# Side-chain changes in a nanobody designed against CheX

The target was chemotaxis protein CheX from Gammaproteobacteria: MNEKFINVFVDGLVNYFQLLQPLDVEIGTPYLVDNQTPVCHDITGIIGISGKHKGVVYFTAPTAFLAQVAKVQGDQDVSTDNLLDLSGEIANTIAGNARSEFGKQFQISVPLVVEGDPTNLRLPTDVRSYAVPMRCQSMNPVLVVCLERSE

The starting nanobody, numbered sequentially along its chain, was: QVQLVESGGGLVQPGGSLRLSCAASGSTRYNKIMGWYRQAPGKQRELVAHILTKKNIKYADSVKGRFTISRDNAKNTVYLQMNSLKPEDTAVYYCNEQALQLDIRGYPVIVVSDSWGQGTQVTVSS

Backbone model:
């Protein structure tokens, strides 16, 4: 996976959060991470990828960050169940944008959601991931792209 | 054990409305698709609507614009609001739940269980 590939996901994040005024989300520079200690916050939305590539794309964030996203979108429901759904929708939107750029060979799953402990993420240990860091006040949500070519 | 209990069926005149409910127990509140299927006498069971989240919903073409699926995760319950009912909507309506997980390697999402309710009759006639 190369720099041009990850930039599709960076651009998706920029476009998504640009529309969420007044929430100010800064998208940082992607970096490689080892999957043995996955990045994880309070709430995680996950999209499975298949076809020409295989793996996962996941968005992980503090509960407070997702509550702010929900509020700026006009959603008064900040219950944990709704914030879990929101994390899945963020991941789905970013993966869906990537599918539009890469074509139908980049197949995406329905979103899954996880609360808490990163041991629920069973990432392949022989593949390194890209992490796209974000900053919003004191909060640091992350998008993780863990993909390899199937062929 | 997953149990799905449907309610809200009945007899209604054309143009009327009904609201079906399906309460689930013995399963998680998320990472599952819940939905409604229906079967008229002599017909195959067909999808009516299913929902993963409020942003991930599918309807059969024949009910789009008239039926609305929703869910309350806290109550582990899915609803089907049926408006502008027609005689063609007459059927037994079944609740379905498909539980989802990532594969053991974290790649594809797979269905790990597929559960059905006993059904509730909806009859639309004058």
């Amino acid at each position: 996976m190369n720099e041009k590939f990850i930039n599709v996901f960076v651009d998706g994040l920029v476009n998504y959060f640009q529309l969420l005024q007044p929430l100010d989300v800064e998208i940082g520079t992607p970096y490689l991470v080892d999957n043995q200690t996955p990045v994880c916050h309070d709430i995680t939305g996950i999209i499975g990828i298949s076809g020409k590539h295989k793996g996962v794309v996941y968005f992980t964030a503090p509960t407070a960050f997702l509550a702010q996203v929900a509020k700026v979108q006009g959603d008064q429901d900040v219950s944990t169940d709704n914030l879990l759904d929101l994390s899945g929708e963020i991941a789905n939107t970013i993966a869906g944008n990537a599918r539009s750029e890469f074509g139908k060979q980049f197949q995406i799953s329905v979103p899954l959601v996880v609360e808490g402990d990163p041991t629920n993420l069973r990432l392949p240990t022989d593949v390194r991931s890209y992490a796209v860091p974000m900053r919003c006040q004191s909060m640091n949500p992350v998008l993780v792209v863990c993909l390899e070519r199937s062929e | 054990q997953v149990q799905l209990v449907e309610s809200g069926g009945g007899l209604v005149q054309p143009g009327g409305s009904l609201r079906l409910s399906c309460a689930a127990s013995g399963s998680t509140r998320y990472n599952k698709i819940m939905g409604w299927y229906r079967q008229a006498p002599g017909k195959q069971r067909e999808l009516v609507a299913h929902i993963l989240t409020k942003k991930n919903i599918k309807y059969a073409d024949s009910v789009k614009g008239r039926f609305t699926i929703s869910r309350d995760n806290a109550k582990n319950t899915v609803y089907l609001q049926m408006n502008s009912l027609k005689p063609e909507d007459t059927a037994v309506y079944y609740c379905n739940e498909q539980a989802l997980q990532l594969d053991i390697r974290g790649y594809p999402v797979i269905v790990v269980s597929d559960s059905w309710g006993q059904g509730t009759q909806v009859t639309v006639s004058s």

All structures and binding outcomes here were computed, and none was measured in an assay.

## Trial 1: Arg105 to Lys

Following Arg105 to Lys in CDR3, the binder's predicted affinity decreased sharply relative to the parent sequence, here the starting design. The arginine had only grazed target Pro124, yet the variant could not be positioned with confidence. Neither that marginal contact nor the charge, which was preserved, explained the loss.

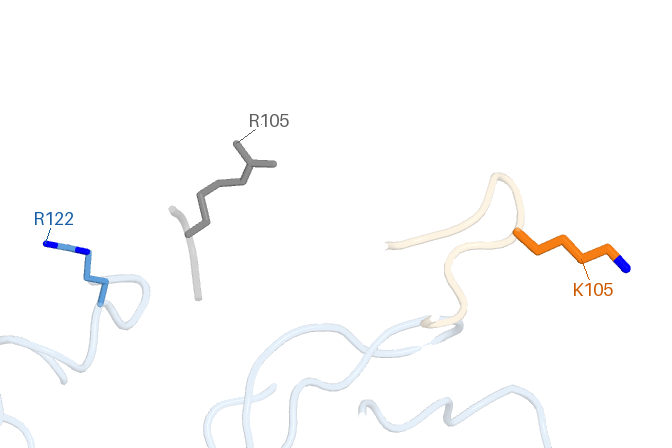
Arg105 to Lys near target Arg122, with the variant laid onto the earlier pose (old side chain gray, new orange, target residues blue). These views use one predicted model apiece and draw its polar contacts as dashes; the text goes by what most predictions agree on, which may be fewer bonds.

## Trial 2: Arg29 to Lys, Thr53 to Tyr, Arg105 to Trp and Tyr107 to Gln

With these four changes, the modelled association seemed to deteriorate. The pose shifted, and CDR1 position 29 lost its salt bridge to target Asp81. In CDR2, Tyr53 exchanged a hydrogen bond to target Glu89 for backbone bonds at Pro111 and Val113. In CDR3, Trp105 brushed target Arg122, while Gln107 replaced aromatic packing on target Lys54, Gly55 and Pro124 with backbone bonds at Ile49 and Gly55. The new bonds apparently did not compensate.

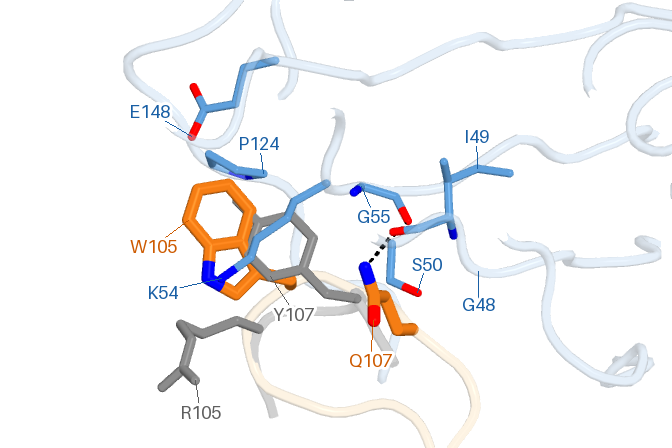
Tyr107 to Gln and Arg105 to Trp, with target Gly48, Ile49, Gly55 and Pro124.

## Trial 3: Gly106 to Thr

With Gly106 to Thr in place, the target was predicted to be engaged better than by the parent sequence. The CDR3 glycine had made no lasting contact, and threonine merely skimmed target Lys54, so its branched side chain may instead have helped by restraining the loop. This variant became the parent sequence.

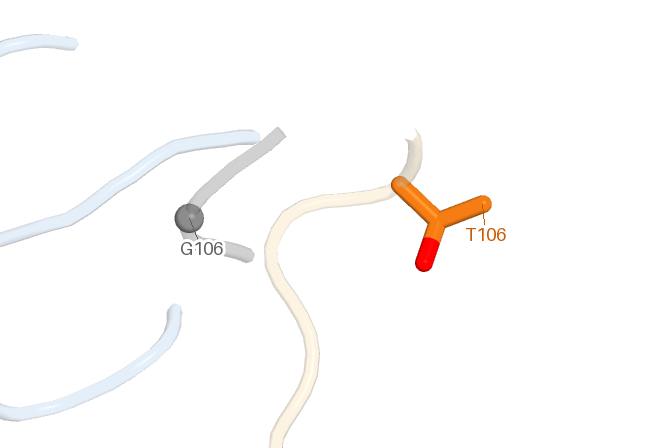
Gly106 to Thr, with the old binder laid onto the new pose and no target residue close enough to draw.

## Trial 4: Lys55 to Gly, Tyr107 to Phe, Val109 to Ile and Val112 to Ile

Following these changes, predicted affinity fell far below that of the parent sequence. Glycine at CDR2 position 55 all but abandoned target Glu89. In CDR3, Phe107 lost target Val56 and Pro124, Ile109 lost Val110, and position 112 still made no stable contact. Thinner packing was a plausible cause, although no change was isolated.

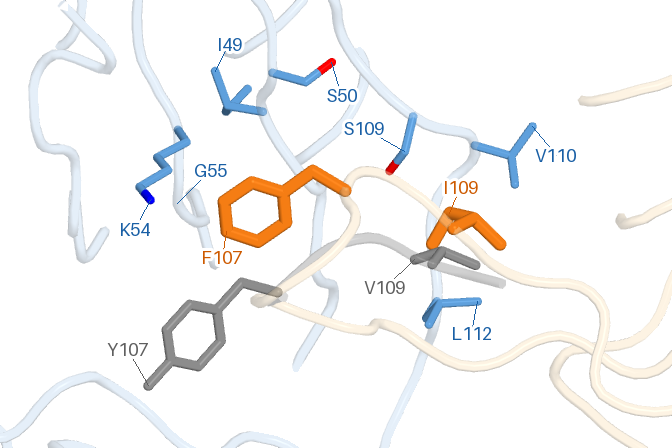
Tyr107 to Phe and Val109 to Ile near target Lys54, Gly55, Ser109 and Leu112, with the old binder laid onto the new pose.

## Trial 5: Thr53 to His, Leu102 to Asn, Arg105 to Gln and Tyr107 to Phe

With this combination, the computed association seemed to deteriorate severely. His53 reached target Pro111 and Val113, and Gln105 rested on Arg122. However, polar Asn102 in CDR3 gave up leucine's hydrophobic contact with target Val56, and Phe107 lost target Lys54 and Pro124. These losses may have outweighed the gains.

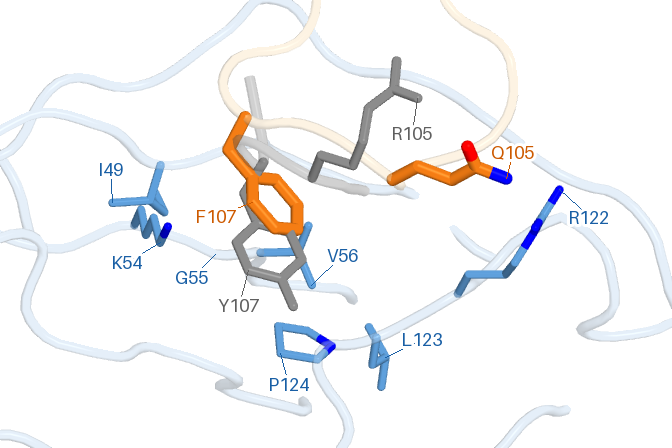
Tyr107 to Phe and Arg105 to Gln, with target Gly55, Val56, Arg122 and Pro124.

## Trial 6: Asn31 to Glu, Asn56 to Ser, Leu102 to Met and Tyr107 to Phe

With these changes in place, the target was predicted to be engaged far worse than by the parent sequence. No reliable pose emerged, leaving the cause unresolved. In the parent, CDR1 Asn31 had hydrogen-bonded to the backbone of target Val113, CDR2 Asn56 had grazed Val110, and both CDR3 residues had leaned on Val56.

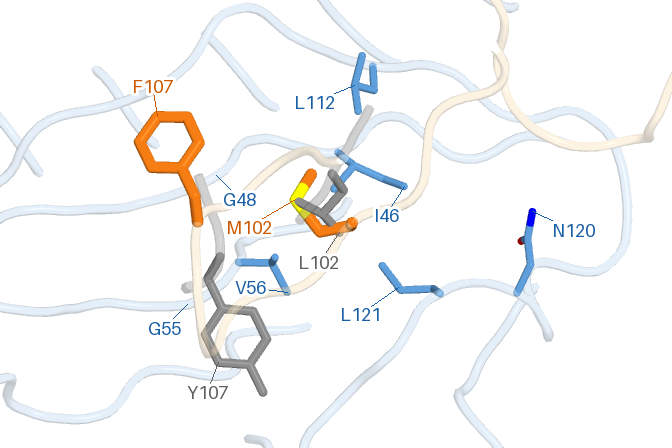
Leu102 to Met and Tyr107 to Phe, with target Ile46, Gly55, Val56 and Leu112.

## Trial 7: Leu102 to Trp

Following Leu102 to Trp, predicted affinity decreased relative to the parent sequence. The large ring settled on target Leu112 and Leu121 instead of Val56. Binder Tyr107 lost target Pro124, and binder Arg105 approached the like-charged target Arg122, suggesting that the extra bulk had disturbed CDR3.

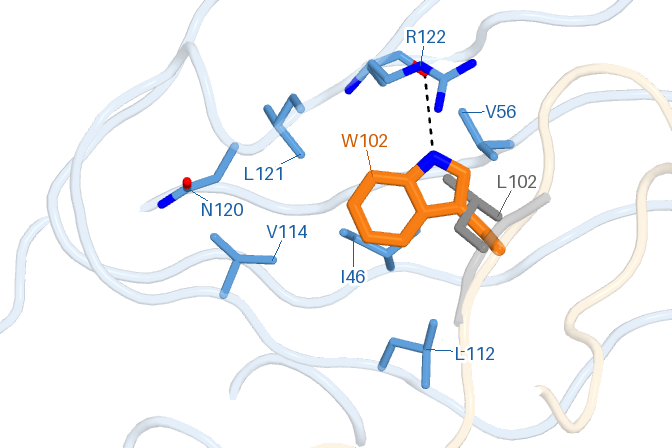
Leu102 to Trp, with target Val56, Leu112, Leu121 and Arg122.

## Trial 8: Tyr30 to Arg, Asn31 to Ser, Ile104 to Thr and Tyr107 to Trp

With these four changes, the modelled association seemed to deteriorate greatly. In CDR1, Arg30 formed salt bridges with target Asp81 and Asp85, but binder Arg29 lost its own. Ser31 kept the backbone bond to target Val113 but no longer packed against that residue. In CDR3, Thr104 met target Arg122 and Trp107 lost Pro124. Responsibility could not be assigned to one change.

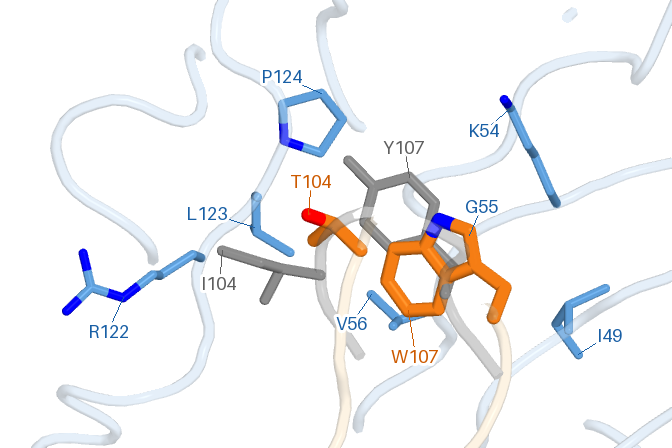
Tyr107 to Trp and Ile104 to Thr, with target Lys54, Val56, Arg122 and Pro124.

## Trial 9: Leu102 to Arg

With Leu102 to Arg in place, predicted engagement of the target was much worse than with the parent sequence. Arginine retained target Val56 and added backbone hydrogen bonds at Leu121 and Arg122, while binder Val109 lost target Ser109. The bonds probably did not repay the cost of placing a long, charged side chain in largely hydrophobic surroundings.

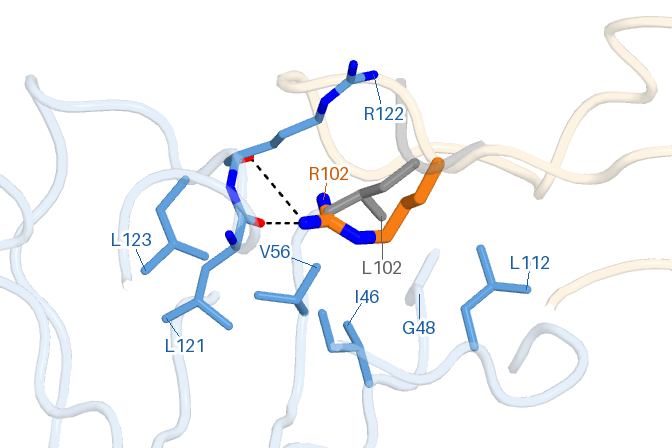
Leu102 to Arg, with target Ile46, Val56, Leu121 and Arg122.

## Trial 10: Arg29 to Tyr, Tyr30 to Ala, Thr53 to Lys and Lys55 to Gly

Following these changes, predicted affinity decreased steeply against the parent sequence. Both CDR1 positions lost hold of the target, including Asp81, and binder Gly55 left Glu89. Lys53 gained a salt bridge to target Asp85, but binder Lys54 lost its bridge to Asp75. One new ion pair seemed insufficient to replace so much contact with this acidic surface.

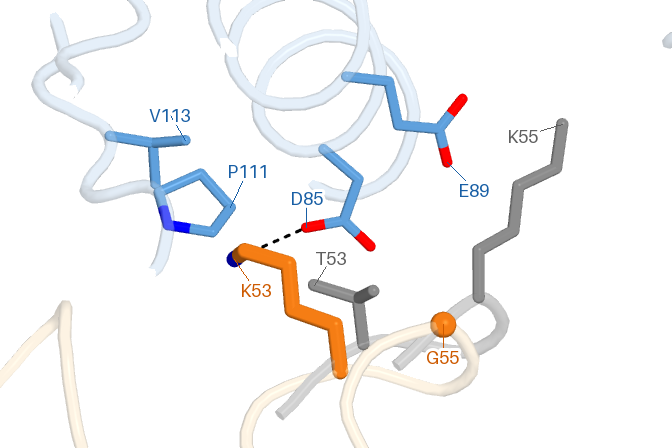
Thr53 to Lys and Lys55 to Gly, with target Asp85, Glu89, Pro111 and Val113.

## Trial 11: Thr53 to Met, Leu102 to Phe, Arg105 to Gly and Tyr107 to Trp

With this set of changes, the computed association seemed to deteriorate markedly. Met53 extended to target Pro111 and Val113, and Phe102 spread across Ile46, Gly48, Val56, Leu112 and Leu121. Gly105 made no lasting contact, and Trp107 lost target Lys54 and Pro124. Broader hydrophobic contact was not enough, perhaps because CDR3 fitted less well as a whole.

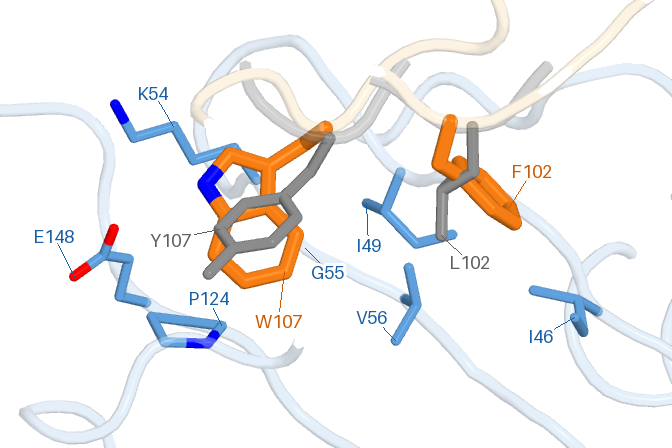
Tyr107 to Trp and Leu102 to Phe, with target Ile46, Gly55, Val56 and Pro124.

## Trial 12: Leu52 to Phe, Lys54 to Tyr, Asn56 to Gln and Leu102 to Gly

With these changes in place, the target was predicted to be engaged far less well than by the parent sequence. The variant had no dependable pose. In the parent's CDR2, Leu52 had rested on target Val110 and Pro111, and Lys54 had paired with Asp75. Tyrosine could not supply that charge, nor glycine the packing at position 102, but neither effect was tested alone.

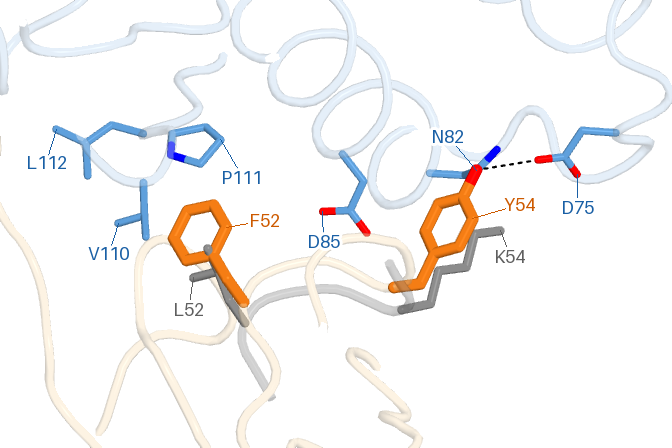
Lys54 to Tyr and Leu52 to Phe, with target Asp75, Asn82, Val110 and Pro111.

## Trial 13: Tyr30 to Arg

Following Tyr30 to Arg, predicted affinity was maintained at about the level of the parent sequence. Arginine lost tyrosine's hydrogen bond to target Asp81 but still lay against Leu84 and Val113, suggesting that its aliphatic stem could substitute for the ring. The parent sequence was retained.

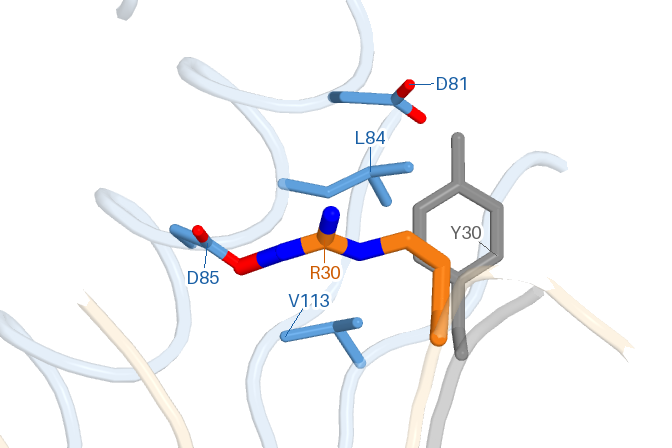
Tyr30 to Arg, with target Asp81, Leu84, Asp85 and Val113.

## Trial 14: Tyr30 to Arg, Asn56 to Thr, Ile104 to Tyr and Pro108 to Arg

With these four changes, the modelled association seemed to improve. Arg30 now formed salt bridges with target Asp81 and Glu115. Where isoleucine had only skimmed target Arg122, Tyr104 lay along Asn120, Leu121 and Arg122 and hydrogen-bonded to the Asn120 backbone. Thr56 and CDR3 Arg108 made only glancing contacts, and binder Leu102 left target Val56. Because Arg30 alone had been neutral, the gain presumably required at least one of the other changes. This variant became the parent sequence.

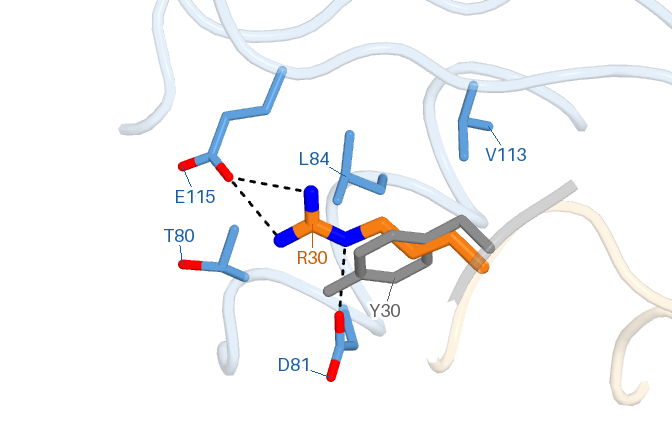
Tyr30 to Arg, with target Asp81, Leu84, Val113 and Glu115.

## Trial 15: Asn31 to Arg

With Asn31 to Arg in place, predicted engagement of the target was far worse than with the parent sequence. Arginine gained a salt bridge to target Asp85 but lost the backbone bond to Val113. Binder Arg29 and Arg30 both released target Asp81, suggesting that the longer side chain had unsettled CDR1.

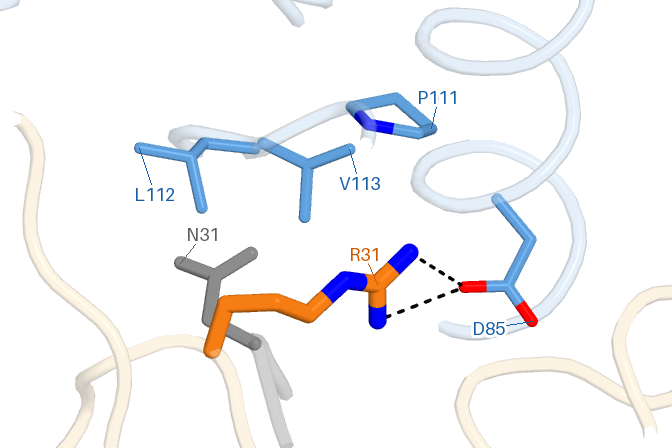
Asn31 to Arg, with target Asp85, Pro111, Leu112 and Val113.

## Trial 16: Asn31 to Met

Following Asn31 to Met, predicted affinity decreased greatly relative to the parent sequence. Methionine kept target Leu112 but lost the hydrogen bond to Val113. That bond probably mattered, although Ser31 had preserved it without rescuing its combination.

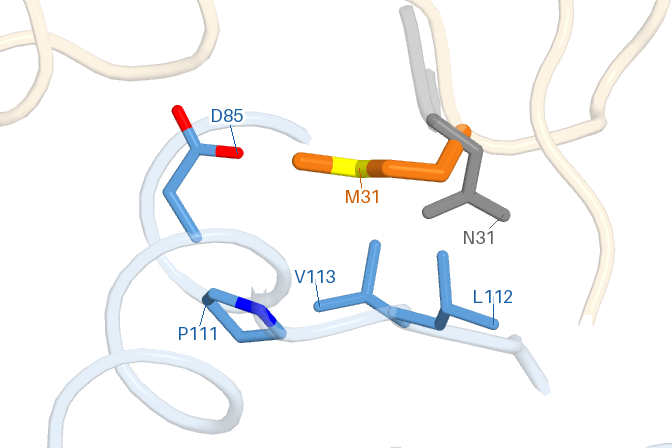
Asn31 to Met, with target Asp85, Pro111, Leu112 and Val113.

## The final design and the preferences of CheX

The best design came from trial 14 and carried Tyr30 to Arg, Asn56 to Thr, Ile104 to Tyr, Gly106 to Thr and Pro108 to Arg. Its interface was modelled with confidence, and it was predicted to bind far better than the starting design.

Its sequence was: QVQLVESGGGLVQPGGSLRLSCAASGSTRRNKIMGWYRQAPGKQRELVAHILTKKTIKYADSVKGRFTISRDNAKNTVYLQMNSLKPEDTAVYYCNEQALQLDYRTYRVIVVSDSWGQGTQVTVSS

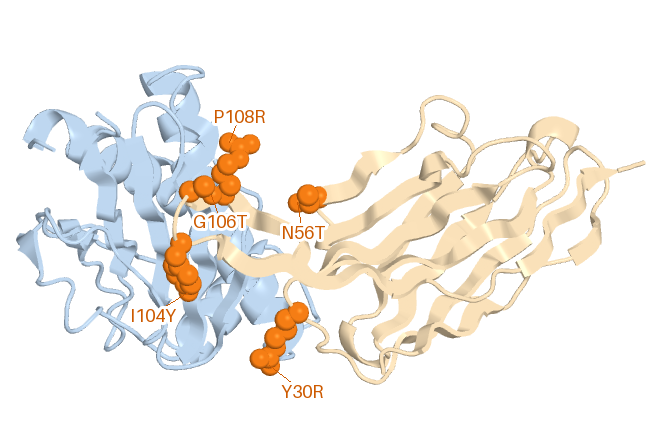
The final complex, with the target pale blue, the binder pale orange and side chains differing from the start as orange spheres.

The predictions favored basic binder residues facing the target's acidic groups: Arg29 and Arg30 at Asp81, Arg30 also at Glu115, and Lys54 at Asp75. Binder Thr53 and Lys55 met target Glu89, while compact, polar Asn31 bonded to the Val113 backbone. Aliphatic Leu52, Leu100 and Val109 covered the target strand region from Ser109 to Leu112. In CDR3, the favored design placed Tyr104 along target Asn120 to Arg122 and Tyr107 against target Lys54 to Val56 and Pro124, with threonine preferred to glycine at position 106.

Single changes argued against long side chains at binder position 31, bulky or charged ones at 102, and lysine at 105. Replacing Tyr107 or enlarging Thr53 also accompanied predicted losses, though only in combinations. Overall, the predictions favored new contacts that left the main existing ones in place.